The target was a bacterial JAB domain-containing protein. Its site combined a largely hydrophobic helical face with neighbouring loops, one of which carried both leucines and polar residues. The binder was a nanobody (VHH).

Target sequence: MSHWPEHILDEVGRHLEAAYPFEGCGVILRAEGSGALRIRPLRNAADNPRVAYAFAPEEWLAVCMDADVRSERVVCVFHSHVDAPATFSREDLLRAAPEGHPLLPDVSYLIGSVHRGCVHYVSEYEWLEGNFVLRTG

Starting nanobody: QGQLVESGGGLVQPGGSLRLSCADAGDLFPLSLMAWYRQAPGKERELVARISFFGSTEYADFVKGRFTISRDNAKSTLYLQMNSLKPEDTAMYYCARYLYFWGDNTYWGQGTRVTVSA

Co-folded model of the target and the binder:
Amino acid sequence: MSHWPEHILDEVGRHLEAAYPFEGCGVILRAEGSGALRIRPLRNAADNPRVAYAFAPEEWLAVCMDADVRSERVVCVFHSHVDAPATFSREDLLRAAPEGHPLLPDVSYLIGSVHRGCVHYVSEYEWLEGNFVLRTG
Amino acid sequence: QGQLVESGGGLVQPGGSLRLSCADAGDLFPLSLMAWYRQAPGKERELVARISFFGSTEYADFVKGRFTISRDNAKSTLYLQMNSLKPEDTAMYYCARYLYFWGDNTYWGQGTRVTVSA
């Protein structure tokens, strides 16, 4: 369950590439019953979308409401780093876990390094024992 | 500036109960994760409880079923029902509001004092 199917990673990659030179972003959802996965790309509402991502509060609420209606859970938040490594930044940490408490403790973070419009690699981080750690699987 | 206002603190004997309230004057409460923190003199601020905008809750281990967090989105008000209070619960209690994935995402109230003593 820590590895995404190839078709999910390909779809994420295409969205992140299409967003270049801005950070692309979205979520991966899992159906509670079947375990089926789907991607929901999201608009990057950050003031400076080349170096940050954000979801408008109303759009995040809509994601959560739609997931509830469909009996799905958000299991991963993905975004890209544009012309930069796919490392979980200090800014990513402060936004994900203010005061050291993750806002979404059961959600992983998938980061794509997009260089000149192409995804070079992805990294995935999860909250484990008080810190976000790189998933090695 | 004073968008989060806590109330309901006071002096209570061990074993007693208090109900804290946090009123949010802004329009972002229904979109927010809400939390109670506490800080005793000379100690770091610590999480007490959190509640998502859909009502999912999380409690610190020290709560052990004694406190209940709840919210009323129509009234933009957060609550903390505190039962079986102990002297170690003596602290300033703060309400906090978080927005998911948006800007400066944390806002704090000024606190309400809870004192538990014989």

All structures and rankings here were computed, and none was measured. Residues are numbered sequentially along each chain, not by an antibody scheme.

In the starting model, CDR1 and CDR2 met the target helix spanning P57 to M65, CDR3 lay around target F55, W60 and L104, and framework residues faced target E99 and H101. Each variant was compared with its parent, the best design up to that point.

F101L, in CDR3, ranked far worse than the starting design. The phenylalanine had nestled among target Y53, F55, W60, V77, L104 and Y109, while its backbone hydrogen-bonded to target R95 and the backbone of F55. The leucine variant could not be placed reliably. A smaller, nonaromatic side chain probably could not fill this aromatic-rich pocket.

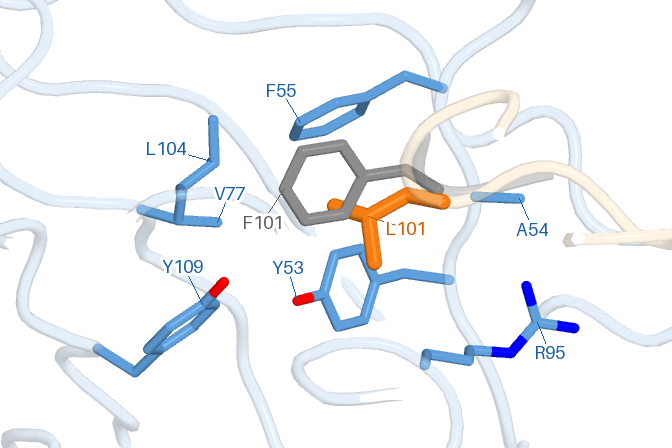
F101L, with the old side chain in gray, the new one in orange and target residues, including Y53, F55 and Y109, in blue. Only one of the repeated predictions is pictured each time, with dashes for its possible hydrogen bonds; a bond that most other predictions lack is treated as absent in the text.

F54Y, in CDR2, left the ranking about the same and was not kept. Phenylalanine had rested against target L61, C64 and M65, whereas tyrosine retained only C64. Those ring contacts therefore seemed to contribute little.

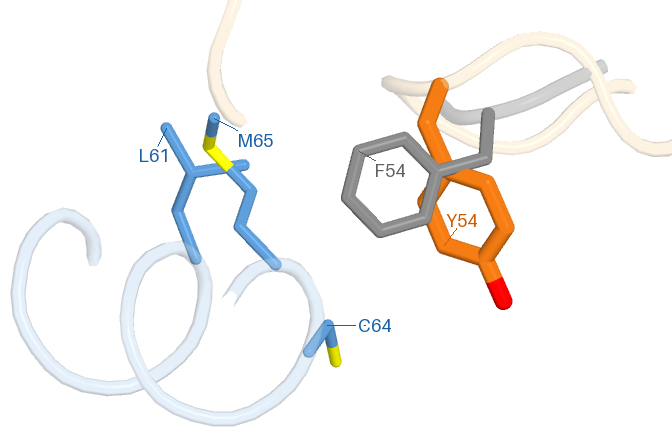
F54Y beside target L61, C64 and M65.

F101R was predicted to destabilize the complex greatly. No trustworthy pose emerged to show what replaced the ring's contacts with target Y53, F55, W60 and their neighbours. Burying a charge among them would be costly, and the leucine result suggested that the pocket favored an aromatic shape as well as hydrophobicity.

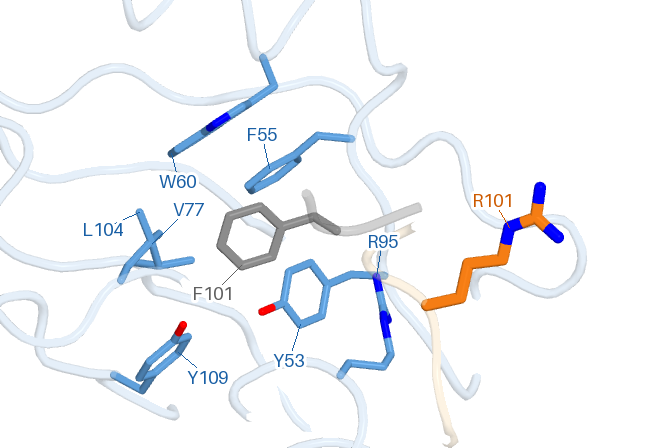
F101R laid onto the parent's pose, among target Y53, F55, W60 and Y109.

With F53Y in CDR2, the design ranked far lower. The binder's F53 had leaned on target W60, L61 and C64, and the variant's binding mode was uncertain. Tyrosine adds only a hydroxyl, which may have been crowded or left without a hydrogen-bond partner on this nonpolar part of the helix.

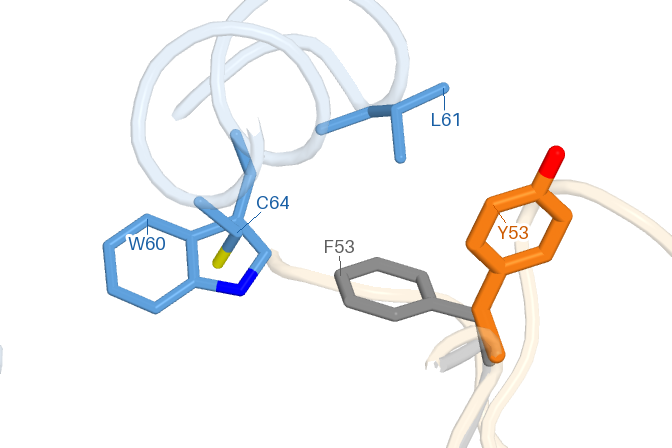
F53Y laid onto the parent's pose, near target W60, L61 and C64.

The CDR3 mutation Y100I ranked worse. Tyrosine had bridged target W60 on the helix and L103 and L104 on the loop. The isoleucine variant had no dependable pose, but a short, branched side chain lacking both ring and hydroxyl was plausibly a poor substitute.

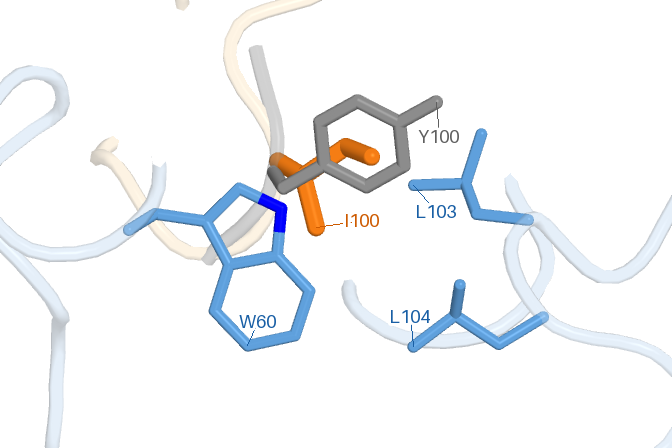
Y100I with target W60, L103 and L104.

F54M ranked better and became the parent. Where phenylalanine had contacted target L61, C64 and M65, methionine only grazed L61 in this model, so the contacts did not explain the gain. A flexible nonpolar chain may have suited the helix surface better than either aromatic ring.

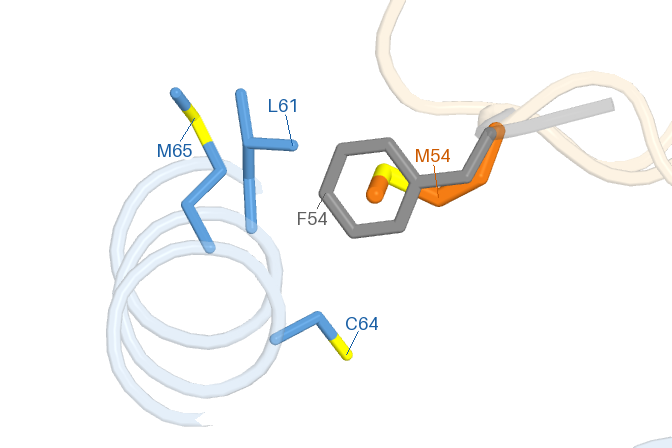
F54M beside target L61, C64 and M65.

Adding D104F in CDR3 gave a design expected to be a much weaker binder than the F54M parent. The aspartate had made only glancing contact with target R95, yet the variant could not be positioned with confidence. The negative charge may have complemented that arginine, or aspartate may have supported the shape of CDR3.

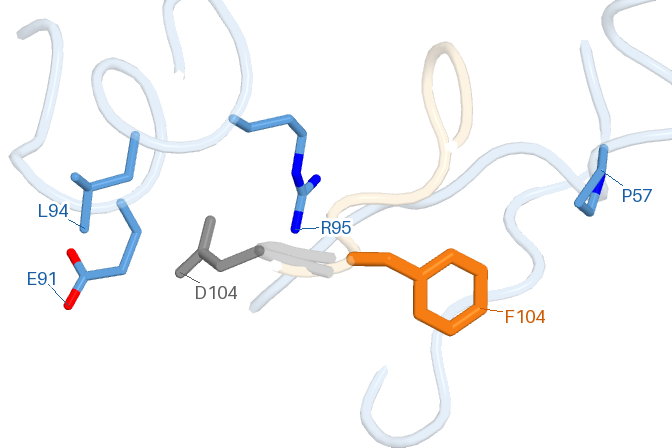
D104F laid onto the parent's pose, with target P57, E91, L94 and R95.

Y98F, also in CDR3, was predicted to stabilize the complex, and the parent became F54M/Y98F. The ring stayed against target P98 and L103 and now also met E99. Elsewhere, binder Y37 gained a hydrogen bond to target H101, while binder L99 lost contact with target P57. Removing the hydroxyl perhaps let the target loop settle more closely against the ring and the framework.

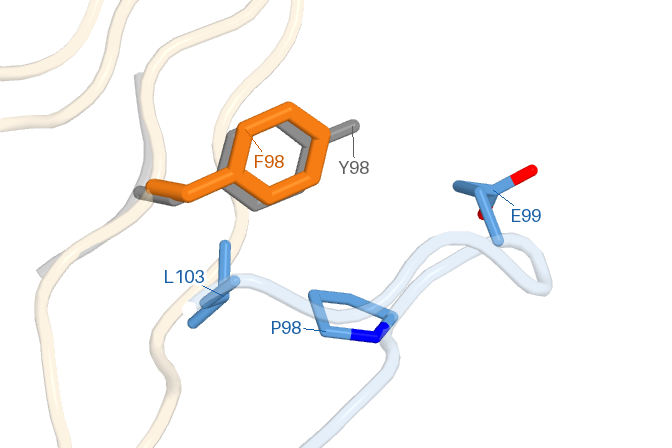
Y98F against target P98, E99 and L103.

L33V, in CDR1, ranked lower than this new parent. Both side chains contacted target L103, so no lost partner accounted for the drop. Valine is shorter and branches nearer the backbone, and may have made the same contact less snugly.

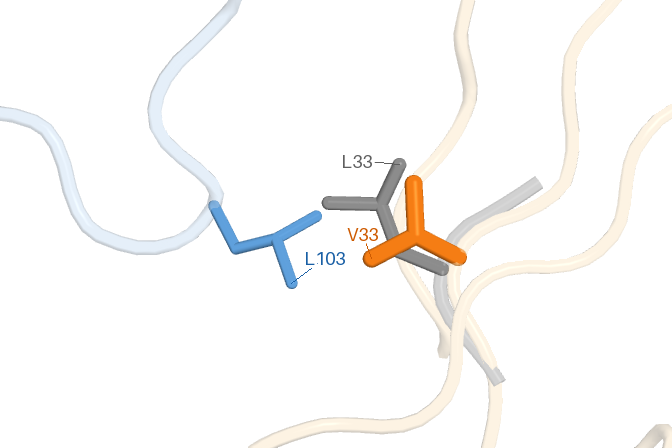
L33V next to target L103.

The CDR3 mutation G103A made no appreciable difference to the ranking and was not carried forward. Glycine had no consistent target contact, and alanine just brushed target R95. Binder L99 regained target P57, while binder M54 lost a contact with target M65 that it had in the parent. There appeared to be room for a methyl group, but little benefit from one.

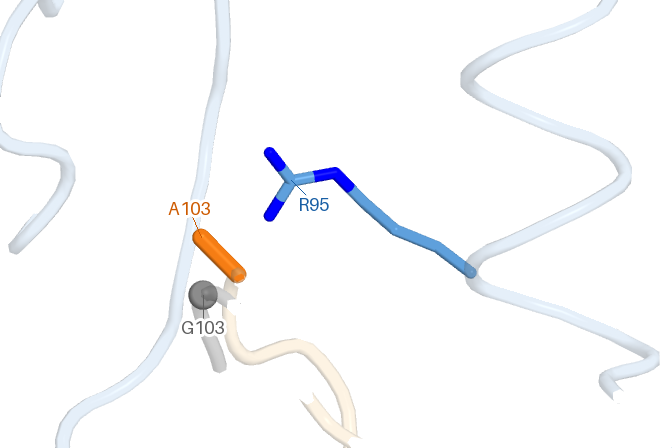
G103A near target R95.

F53P ranked about level with the parent, which was retained. Proline kept the contact with target L61 but gave up W60 and C64. Binder M54 picked up target D68 and binder L99 picked up P57, while target E99 lost its salt bridge with binder R45 and its contact with binder F98. These shifts may have offset one another, and an aromatic ring appeared dispensable at this position.

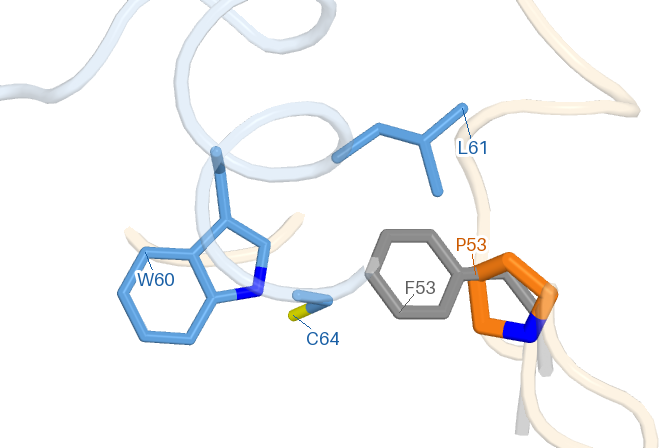
F53P with target W60, L61 and C64.

L31K, in CDR1, was predicted to destabilize the complex. Leucine had covered target P57, E58 and L61, whereas lysine reached only P57 and E58. No salt bridge appeared despite the nearby glutamate, so the mutation seemed to sacrifice hydrophobic packing without a compensating charge pair.

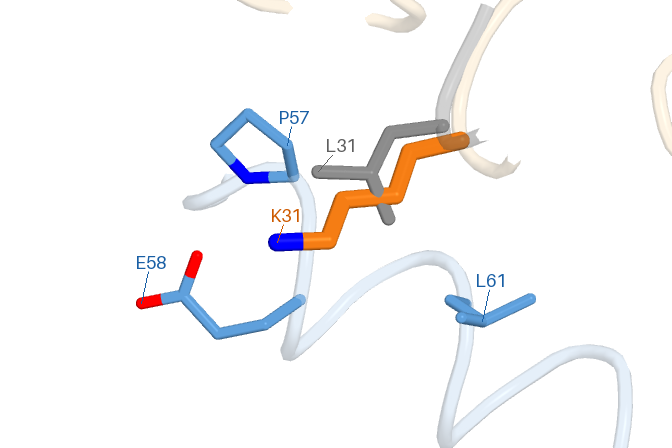
L31K beside target P57, E58 and L61.

Y100F ranked far worse. The ring still lay against target W60, L103 and L104, but other contacts fell away: binder L33 with target L103, binder F98 with target E99, and binder W102 with target A54. The hydroxyl had shown no hydrogen bond to the target, so its role was unclear. Since isoleucine also lacked it and also ranked lower, it may have helped organize the binder's own loops.

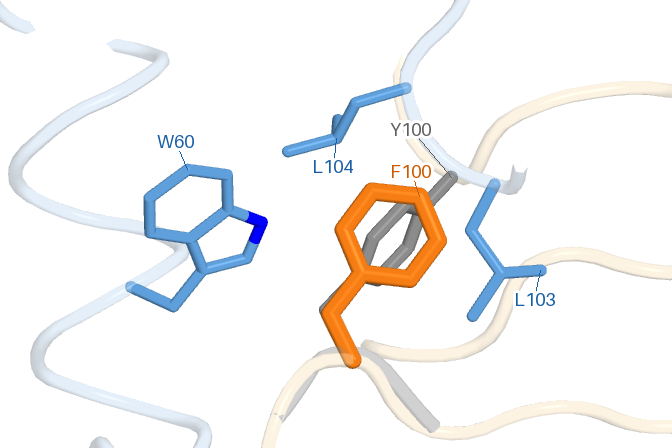
Y100F with target W60, L103 and L104.

The CDR2 variant R50M was expected to be a weaker binder. In the starting model, arginine had hydrogen-bonded to the backbone of target H101 and P102. Methionine only skimmed those residues, and the hydrogen bond from binder Y37 to target H101 also disappeared. Methionine is long but cannot donate hydrogen bonds to backbone carbonyls, which probably accounted for the loss.

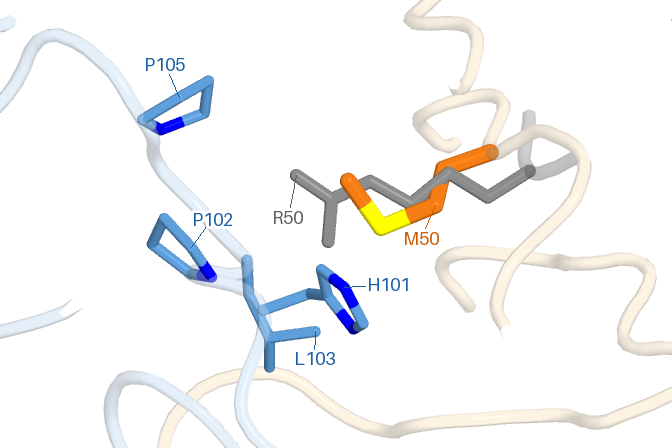
R50M along target H101, P102, L103 and P105.

F53L ranked higher and was kept, making the parent F53L/F54M/Y98F. Like proline, leucine contacted target L61 but not W60 or C64, and binder M54 and L99 again gained target D68 and P57, respectively. This time the contacts with target E99 survived, and binder F101 also packed against target R95. Alongside the tyrosine and proline results, this suggested that a medium-sized nonpolar side chain best allowed the surrounding interface to settle.

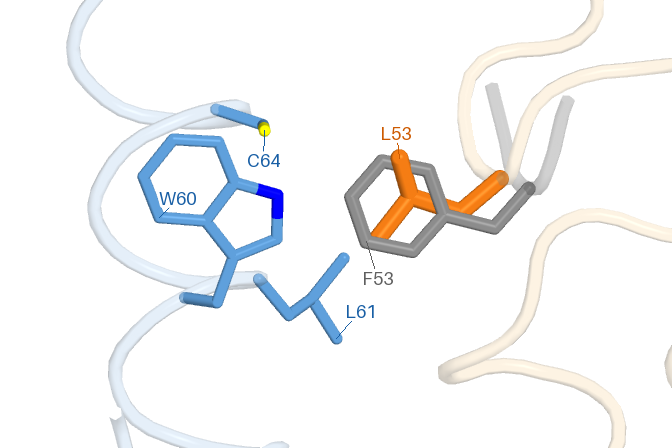
F53L with target W60, L61 and C64.

N105G, in CDR3, ranked much the same as that parent and was not adopted. Asparagine had lightly touched target L94, R95 and L103, while glycine made no lasting contact. Binder L33, Y37 and L99 also lost their packing against target L103, E99 and P57, respectively. The asparagine seemed peripheral, though the contacts did not explain why the other losses cost so little.

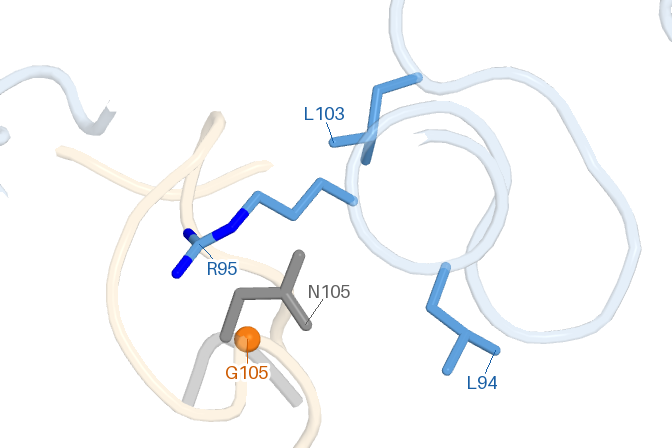
N105G near target L94, R95 and L103.

F98L ranked far lower than the parent. Phenylalanine had lain along target P98, E99 and L103, and the leucine variant yielded no reliable arrangement of the complex. Both tyrosine and phenylalanine had packed here, so this stretch of loop probably favored a broad, flat ring.

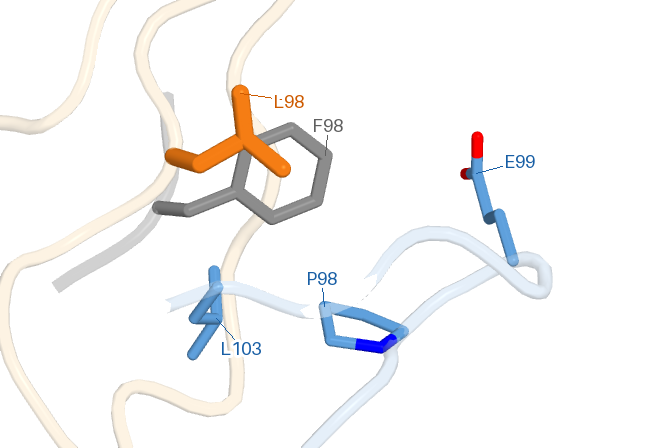
F98L against target P98, E99 and L103.

The best design overall was F53L/F54M/Y98F. It ranked far better than the starting nanobody, and its interface was predicted with confidence.

Final nanobody: QGQLVESGGGLVQPGGSLRLSCADAGDLFPLSLMAWYRQAPGKERELVARISLMGSTEYADFVKGRFTISRDNAKSTLYLQMNSLKPEDTAMYYCARFLYFWGDNTYWGQGTRVTVSA

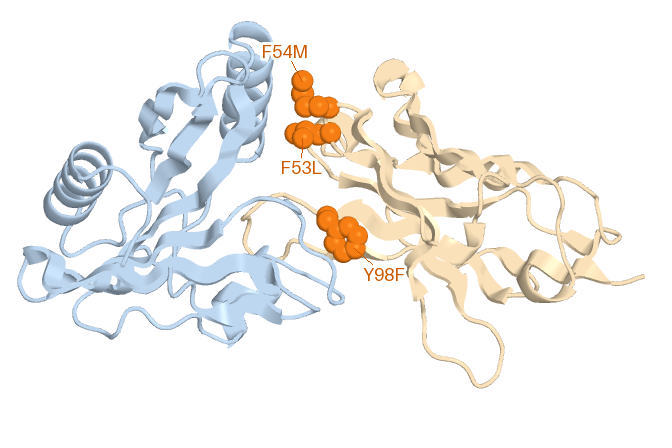
The whole final complex, with the target in pale blue, the binder in pale orange and the side chains that differ from the start as orange spheres.

Taken together, the predictions favored a binder built around an aromatic CDR3. Binder F101 filled the pocket formed by target Y53, F55, W60, L104 and Y109. Binder Y100, with its hydroxyl retained, spanned helix and loop, and phenylalanine was preferred at binder position 98, against target P98, E99 and L103. Binder W102 covered target A54 to P57 but was never varied.

Along the target helix, the predictions favored nonpolar, nonaromatic side chains: leucine at binder positions 31 and 53, and methionine at 54. The target loop was best matched by binder L33 against L103 and by polar partners, with binder R50 hydrogen-bonding to the loop's backbone. The untested framework residues Y37 and R45 added a hydrogen bond to target H101 and a salt bridge to target E99.

The changes to avoid, by these predictions, were replacing the binder's rings at 98, 100 or 101 with aliphatic side chains, placing a positive charge at 31 or 101, adding a hydroxyl to the ring at 53 or removing it at 100, shortening L33, and exchanging R50 or D104 for a hydrophobic residue. The small substitutions tried at binder positions 103 and 105 were tolerated but brought no predicted gain.